The target was an Hpt domain-containing protein from Gammaproteobacteria, possibly a single domain of the full protein. Its site was a mostly helical surface combining hydrophobic side chains with lysines, and the binder was a nanobody (VHH).

Target sequence: MSVIDQEHAISLLGGHEVIYKKILQKFIDSVDAGSYSFTANDVNGDFDAVARIIHSVKGVSENVGAMKVKELAVVLDQQAKDHLTNDIISGIDGYNAAMAEACNEIRQILSL

Starting nanobody: EVQLVESGGGLVQAGGSLRLSCVASGIITDDNILAWYRQPPGNERDWVATIADRSTYYADSVKGRFTVSRDNAKNTLYLQMNSLEPEDTATYYCWDVMKNIWGQGTLVTVSS

Folding the sequences together gives this model.
Amino acid sequence: MSVIDQEHAISLLGGHEVIYKKILQKFIDSVDAGSYSFTANDVNGDFDAVARIIHSVKGVSENVGAMKVKELAVVLDQQAKDHLTNDIISGIDGYNAAMAEACNEIRQILSL
Amino acid sequence: EVQLVESGGGLVQAGGSLRLSCVASGIITDDNILAWYRQPPGNERDWVATIADRSTYYADSVKGRFTVSRDNAKNTLYLQMNSLEPEDTATYYCWDVMKNIWGQGTLVTVSS
């Protein structure tokens, strides 16, 4: 069973694997740039920035096929809308682990 | 939040041309992966075209007739539609793939 649901993600793109791999590369580039990372200090200090990151991850995770990341991002997004700061902080380790697992498989898909 | 707004739809006779625009409220760069979809009356959304980096991709049914392009300075995605056929009648949507954001659509009606 794959961490990344490639079949689902590719179907969203008209069945074009070339486009899918471009999306995967851009996702990895964004992860490497820190675009999807946040800390407990960020949640307490710049909550709106964290909320934007979570919302972005919710949107992109399905398109790359990272369905566990999407499930966590949906929960975190709702917690951000409800301003549940402590719940978001409690979820950071699980989010980071799911993201790392997704990135590891994506790098394998891209032969990185 | 970023929004996408399509325009340029209308009634055109078979053999005619239209240019659709999709204006983003946020900044568009070559890093955005942008797509056009269409939904014919009573049918599901069908993929039409994608622009990723400088590469363009087209559904077989529109190759040679449609051209996708973007003007990053205007935050705008275009779809130039030539040699229109009645089968091209649909509501056309733009999609920012990485953000998973859809526009509201613009109706194109091609009459015989």

Numbering runs sequentially along each chain and follows no antibody scheme. All structures and effects described here were computed, and none was confirmed by experiment.

At the start, the nanobody's Asp31 and Asp53 formed salt bridges with target Lys26, and Asp53 also reached target Lys22. Its Trp47, Thr50 and Tyr57 gathered around target Ile19, while Ile33, Val97 and Met98 covered target Ile23. Each mutant was built on and compared with the template, the best design up to that point.

## Mutant 1: V97T/M98L

V97T/M98L, in CDR3, was expected to reduce affinity. Thr97 kept valine's contacts, but where Met98 had reached target Ile23, Lys26, Phe27 and Val60, Leu98 met only Lys26. The shorter, branched side chain may have covered less hydrophobic surface in this loop, though the two changes were not separated here.

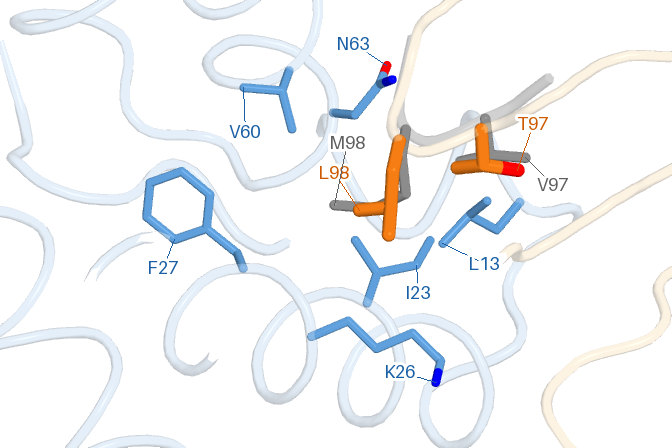
V97T/M98L near target Ile23, Lys26, Phe27 and Asn63, with old side chains in gray, new ones in orange and target residues in blue. Dashes in these pictures mark polar contacts in a single prediction; a bond that most other predictions lack is treated as absent in the text.

## Mutant 2: I33Y/N100Y

With I33Y/N100Y, predicted binding was weaker. In CDR1, Tyr33 added target Lys22 to isoleucine's contacts with Ile23 and Lys26, while Tyr100 in CDR3 lay against target Gly59 as asparagine had. The binder's Asp53 lost its salt bridge to Lys26, perhaps because the ring at 33 crowded the lysines.

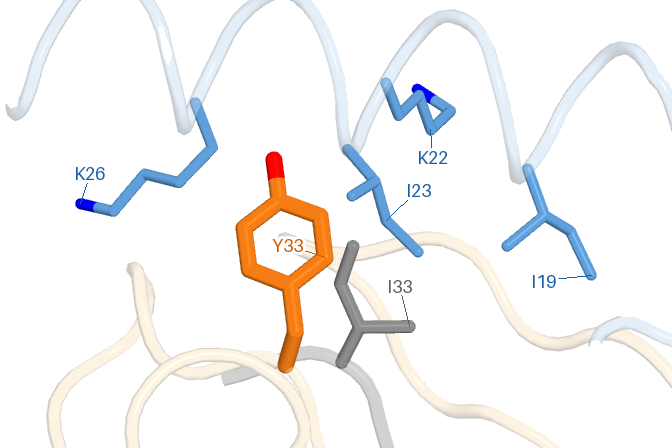
I33Y beside target Lys22, Ile23 and Lys26.

## Mutant 3: V97T

V97T alone made the nanobody less likely to bind, by the model. Both side chains rested on target Ile23, and the backbone hydrogen bond to target Asn63 persisted, so the contacts offered no explanation. Replacing a methyl with a hydroxyl beside an isoleucine may have carried a desolvation cost.

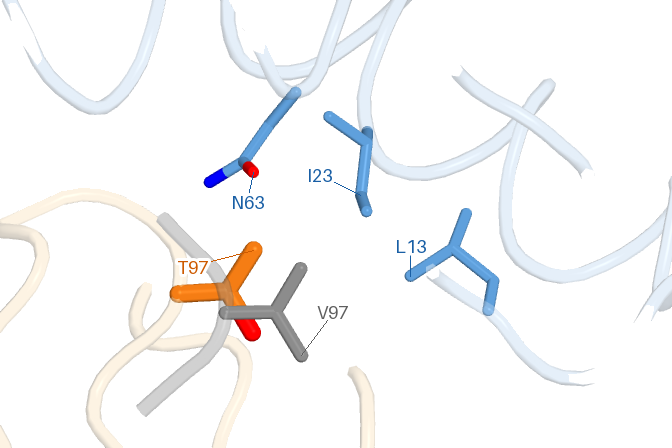
V97T with target Leu13, Ile23 and Asn63.

## Mutant 4: N32Y/V97T/K99R/N100G

N32Y/V97T/K99R/N100G was expected to enhance affinity and became the template. Position 32 still had no steady contact. Thr97 lost the hydrogen bond to target Asn63, whereas Arg99 made a backbone hydrogen bond to target Ser56 that lysine had lacked. Gly100 only grazed target Ser56, Gly59 and Val60.

Elsewhere, the binder's Glu1 reached target Arg52, Trp95 reached target Gly59, and Met98 gave up target Val60 while gaining a backbone hydrogen bond to target Tyr36. Removing the side chain at 100 may have let CDR3 settle closer to the helix, but no single change could be credited.

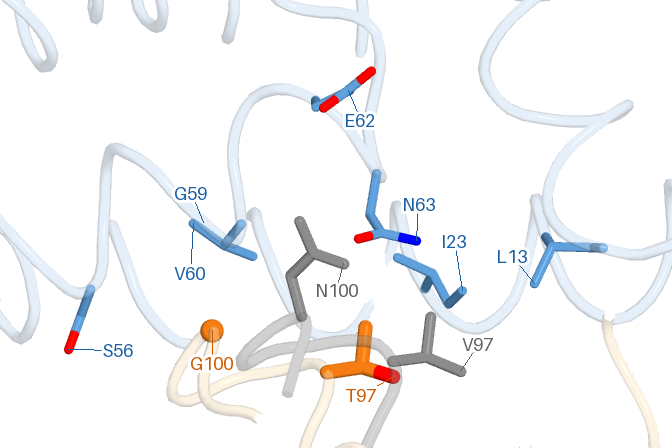
V97T and N100G with target Ile23, Ser56, Gly59, Val60 and Asn63.

## Mutant 5: A52V

Predicted binding was stronger with A52V in CDR2, which was carried forward. Alanine had scarcely reached target Lys22, while valine packed against it, probably along the lysine's hydrocarbon stem. The binder's Met98 regained target Val60, and Asp31 exchanged its salt bridge with target Lys26 for a backbone hydrogen bond.

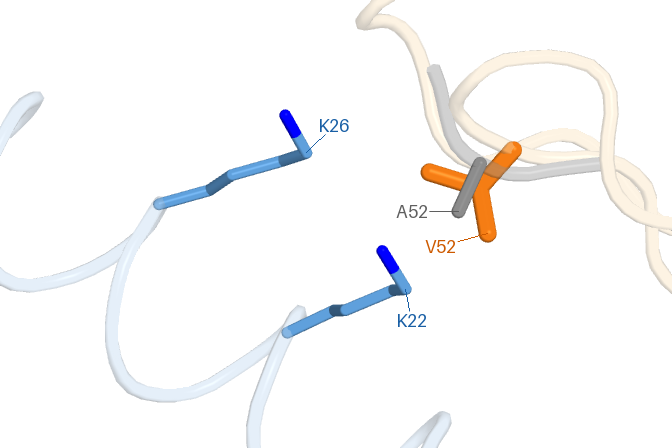
A52V next to target Lys22 and Lys26.

## Mutant 6: L34N

L34N, in CDR1, left predicted binding about the same and was not kept. Neither side chain held a steady contact with the target, and the binder's Met98 slipped off target Val60 without evident cost.

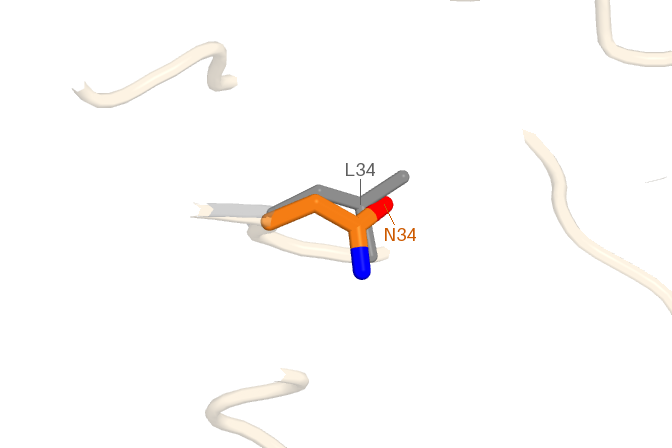
L34N, with no target residue close enough to draw.

## Mutant 7: Y57N/G100I

Y57N/G100I was far less likely to bind, by the model, and no reliable complex emerged. Tyr57 in CDR2 had covered target Val18 and Ile19, a job poorly suited to a small, polar asparagine. Isoleucine also added bulk where Gly100 had skimmed the target helix. Either change could have been responsible.

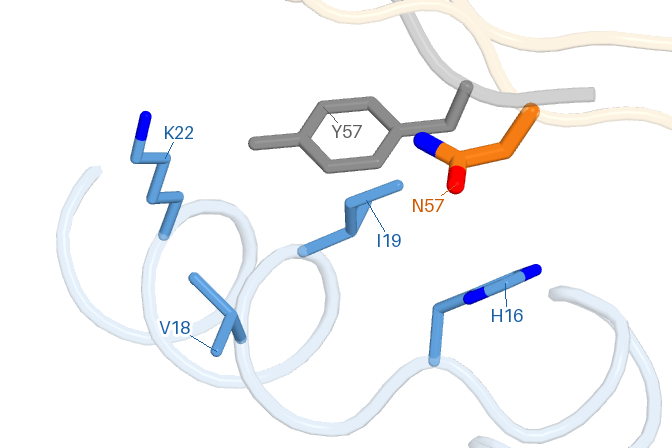
Y57N near target Val18, Ile19 and Lys22.

## Mutant 8: I33W/G100T

I33W/G100T was expected to reduce affinity sharply. The model could not place this mutant with confidence, so its contacts were unknown. Tryptophan may have been too large for Ile33's spot among target Lys22, Ile23 and Lys26, and threonine may have crowded target Gly59.

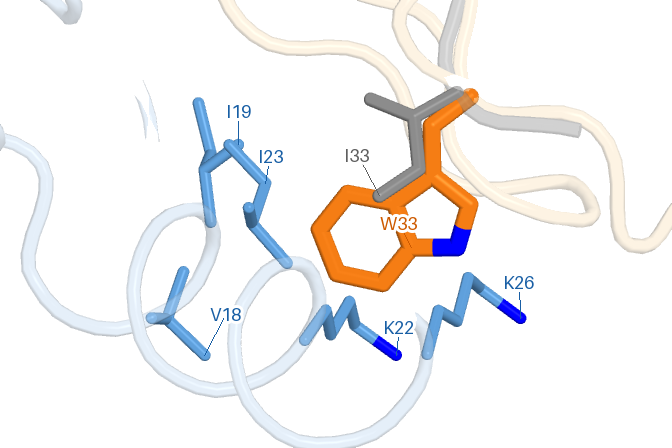
I33W, laid onto the template's pose, with target Lys22, Ile23 and Lys26.

## Mutant 9: D53V/M98L/R99Q/G100L

For D53V/M98L/R99Q/G100L, predicted binding was much weaker, with no dependable pose. Valine removed the charge that had paired with target Lys22 and Lys26. The other changes rebuilt the CDR3 stretch that had hydrogen-bonded to target Tyr36 and Ser56, so the cause could not be narrowed down.

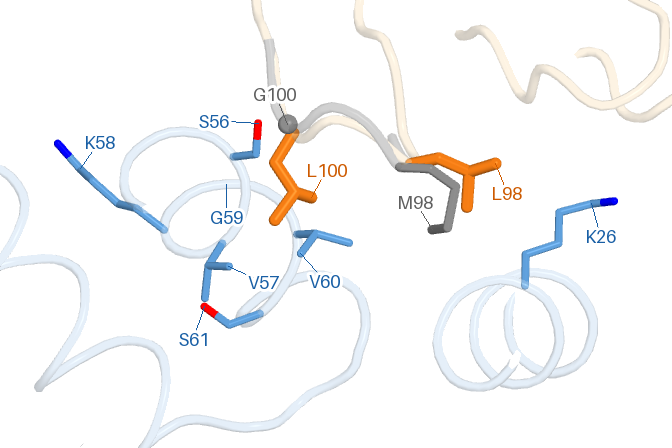
M98L and G100L, laid onto the template's pose, near target Lys26, Ser56, Gly59 and Val60.

## Mutant 10: R99K/G100N

Restoring two starting residues with R99K/G100N made predicted binding far weaker. Lys99 retained the backbone hydrogen bond to target Ser56, so that bond did not require arginine. Asn100 pressed on target Gly59, while the binder's Trp95 lost Gly59 and Thr97 lost target Asn63. This suggested that a side chain at 100 displaced its neighbors, although R99K may have contributed.

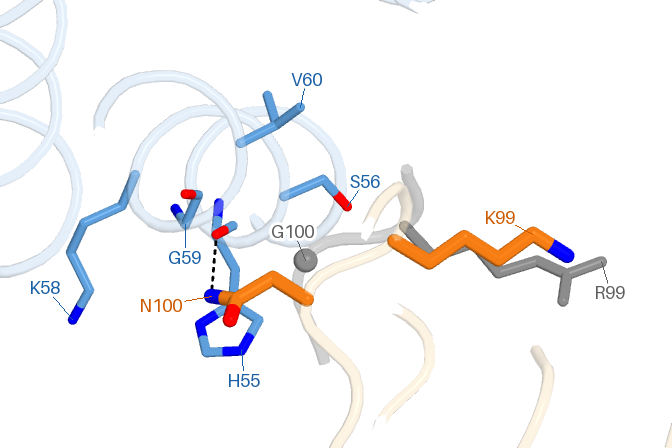
R99K/G100N against target His55, Ser56, Gly59 and Val60.

## Mutant 11: S55G/M98L

S55G/M98L was more likely to bind, by the model, and became the template. Position 55 in CDR2 had no steady contact before or after. Leu98 traded target Ile23 and Val60 for Phe27, keeping Lys26 and the backbone hydrogen bond to Tyr36. The binder's Asp31 recovered its salt bridge with target Lys26, which Val52 now also touched.

Unlike in mutant 1, leucine reached the phenylalanine, perhaps because the surrounding loop had changed. Glycine may equally have helped by relaxing CDR2.

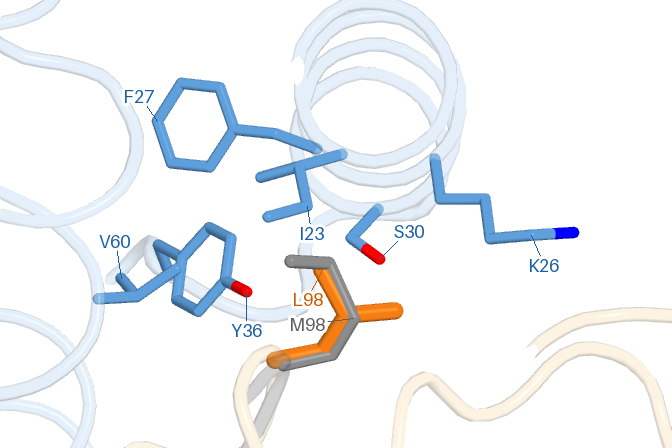
M98L among target Ile23, Lys26, Phe27, Tyr36 and Val60.

## Mutant 12: V52Q/G100W

A large drop in affinity was expected from V52Q/G100W, whose pose was uncertain. Glutamine replaced the compact hydrophobic group that had rested on target Lys22 and Lys26, and tryptophan probably could not fit where glycine had lain along the helix.

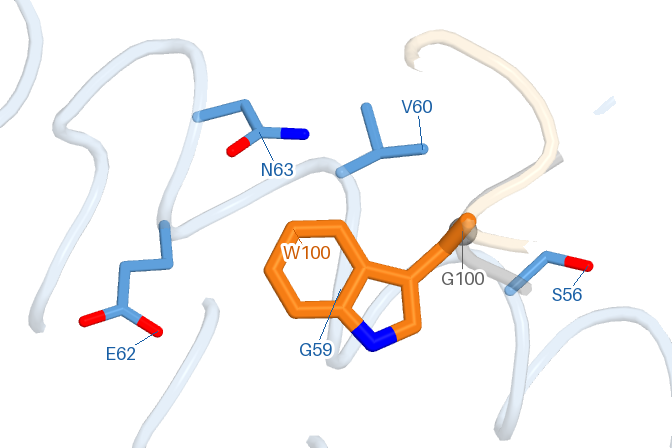
G100W near target Ser56, Gly59, Val60 and Asn63.

## Mutant 13: T50M/G100N

By the model, T50M/G100N was much less likely to bind, and it gave no trustworthy pose. Methionine may have overfilled Thr50's place against target Ile19. Asn100 had also featured in mutant 10, however, so T50M was not necessarily at fault.

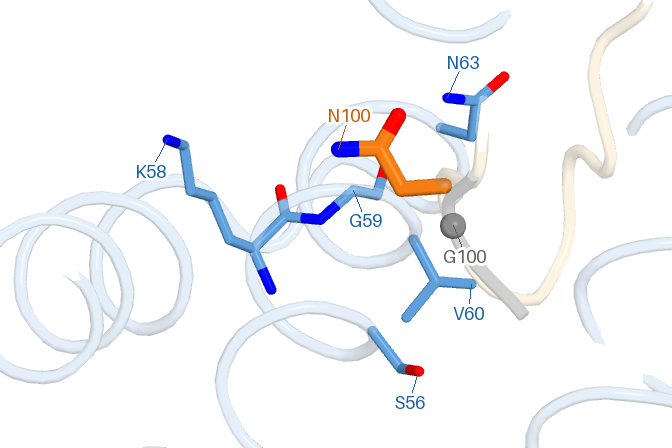
G100N, laid onto the template's pose, with target Ser56, Gly59 and Val60.

## Mutant 14: I33F/Y58F/R99Y/I101Y

I33F/Y58F/R99Y/I101Y greatly weakened predicted binding. Phe33 kept target Ile23 but moved from Lys26 to Lys22, and Phe58 lost tyrosine's faint touch on target His16. Tyr99 lay against target Ser56 without the earlier hydrogen bond. Tyr101 newly reached target His55, and Thr97 regained its backbone hydrogen bond to target Asn63.

Meanwhile, target Lys26 lost its backbone hydrogen bond with Asp31, its contact with Val52 and its salt bridge with Asp53. As in mutant 2, a ring at 33 coincided with disruption around this lysine, which may have outweighed the gains.

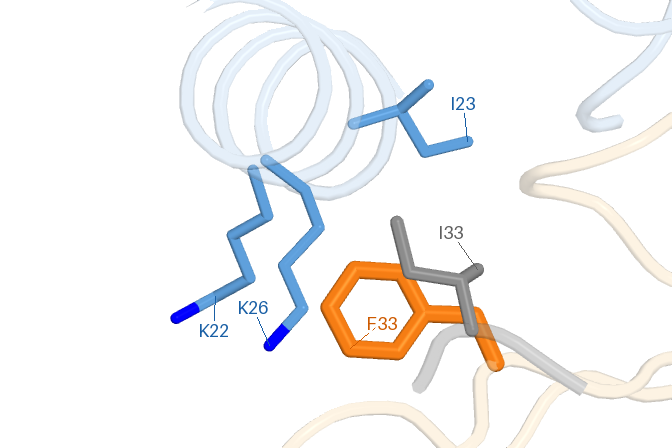
I33F beside target Lys22, Ile23 and Lys26.

## Mutant 15: D31E/L98S/R99Y/G100D

D31E/L98S/R99Y/G100D was expected to reduce affinity greatly, and no convincing complex was found. Glu31 lengthened an acid that had paired with target Lys26, and Ser98 removed hydrophobic bulk from target Phe27. Tyr99 and Asp100 altered the stretch facing target Ser56 and Gly59. Their effects could not be told apart.

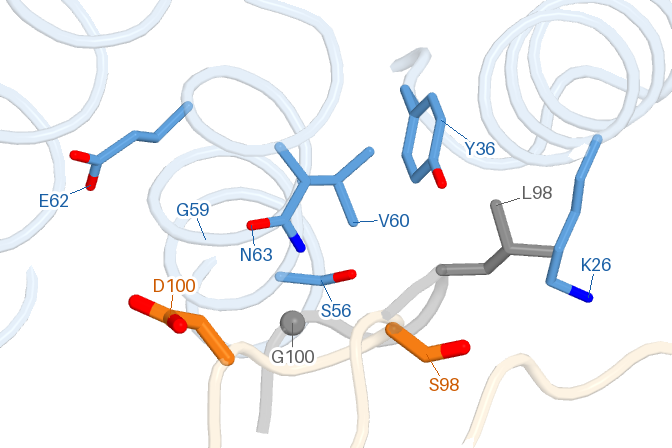
L98S and G100D with target Lys26, Tyr36, Ser56 and Gly59.

## Mutant 16: T29N/L34N

T29N/L34N, in CDR1, gave stronger predicted binding and became the template. Neither position contacted the target steadily, before or after. The binder's Asp30 gained a backbone hydrogen bond to target Lys26, while Asp31 lost both its links to that lysine. An indirect effect on loop shape was plausible, but the contacts did not explain the gain. L34N alone had been neutral on an earlier template, hinting at T29N or the combination.

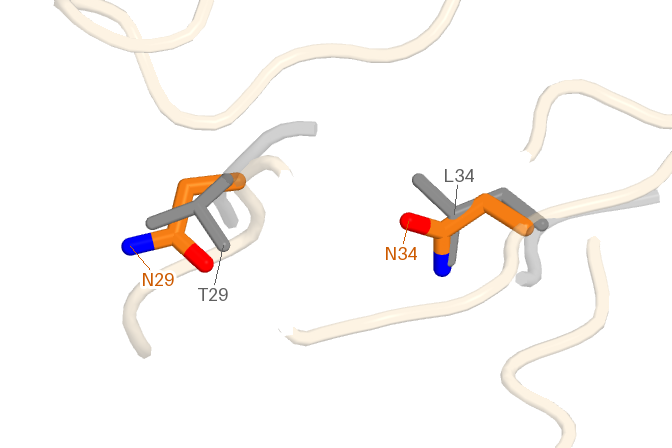
T29N/L34N, with no target residue near enough to show.

## Mutant 17: I33D/D53E/W95Q/I101Y

Predicted binding became far weaker with I33D/D53E/W95Q/I101Y, which could not be positioned reliably. Asp33 put a charge where isoleucine had covered target Ile23, and Gln95 removed the ring lying over target Gly59 and Asn63. Glu53 lengthened the lysines' acidic partner, and Tyr101 added bulk near target His55. Lost hydrophobic packing was one possible cause.

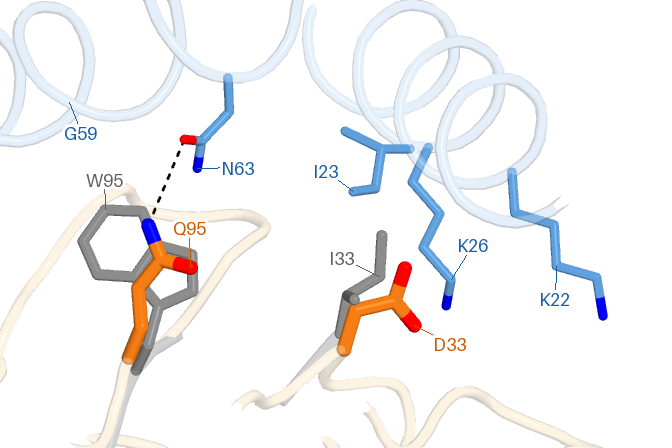
I33D and W95Q near target Ile23, Lys26, Gly59 and Asn63.

## Mutant 18: I33R/T50Y

I33R/T50Y left the nanobody far less likely to bind, by the model, with no credible pose. Arginine brought positive charge toward target Lys22 and Lys26, and tyrosine may have been too bulky for Thr50's place against target Ile19.

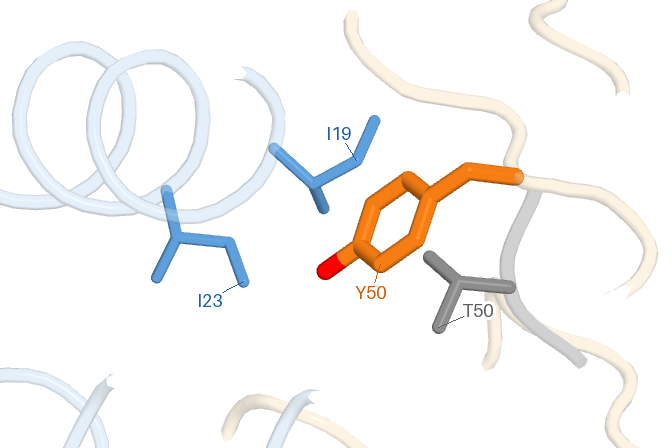
T50Y with target Ile19 and Ile23.

## The resulting design

Mutant 16 was the best overall, carrying T29N/N32Y/L34N/A52V/S55G/V97T/M98L/K99R/N100G. Its interface was modelled with confidence, and its predicted binding was far stronger than that of the starting nanobody.

Final nanobody: EVQLVESGGGLVQAGGSLRLSCVASGIINDDYINAWYRQPPGNERDWVATIVDRGTYYADSVKGRFTVSRDNAKNTLYLQMNSLEPEDTATYYCWDTLRGIWGQGTLVTVSS

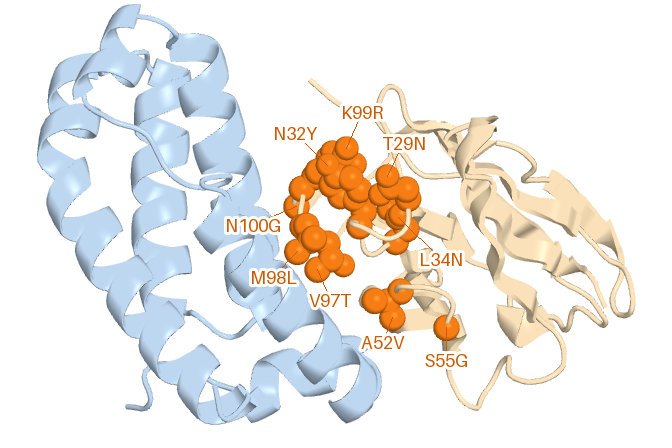
The whole final complex, with the target in pale blue, the binder in pale orange and side chains that differ from the start as orange spheres.

## What the predictions favored

Around target Lys22 and Lys26, the predictions favored an acid at binder position 53 and compact hydrophobic residues at 33 and 52. Valine at 52 was the only gain traced to a single change. Every mutant with an aromatic or charged residue at 33 fared worse, though each carried other changes.

The patch around target Ile19 was covered by the binder's Trp47, Thr50 and Tyr57, with Tyr37 hydrogen-bonding to the backbone of target Leu12. Mutants that enlarged position 50 or removed the ring at 57 did poorly, again alongside other changes.

In CDR3, the favored arrangement was Trp95 over target Gly59 and Asn63, hydrophobic Leu98 against target Phe27, and backbone hydrogen bonds from 98 and 99 to target Tyr36 and Ser56. Thr97 was retained beside target Ile23, but valine had been preferred in the only direct comparison. The most consistent pattern was glycine at 100, facing the helix at target Gly59. Although it was never changed alone, every mutant that put a side chain back there had much weaker predicted binding.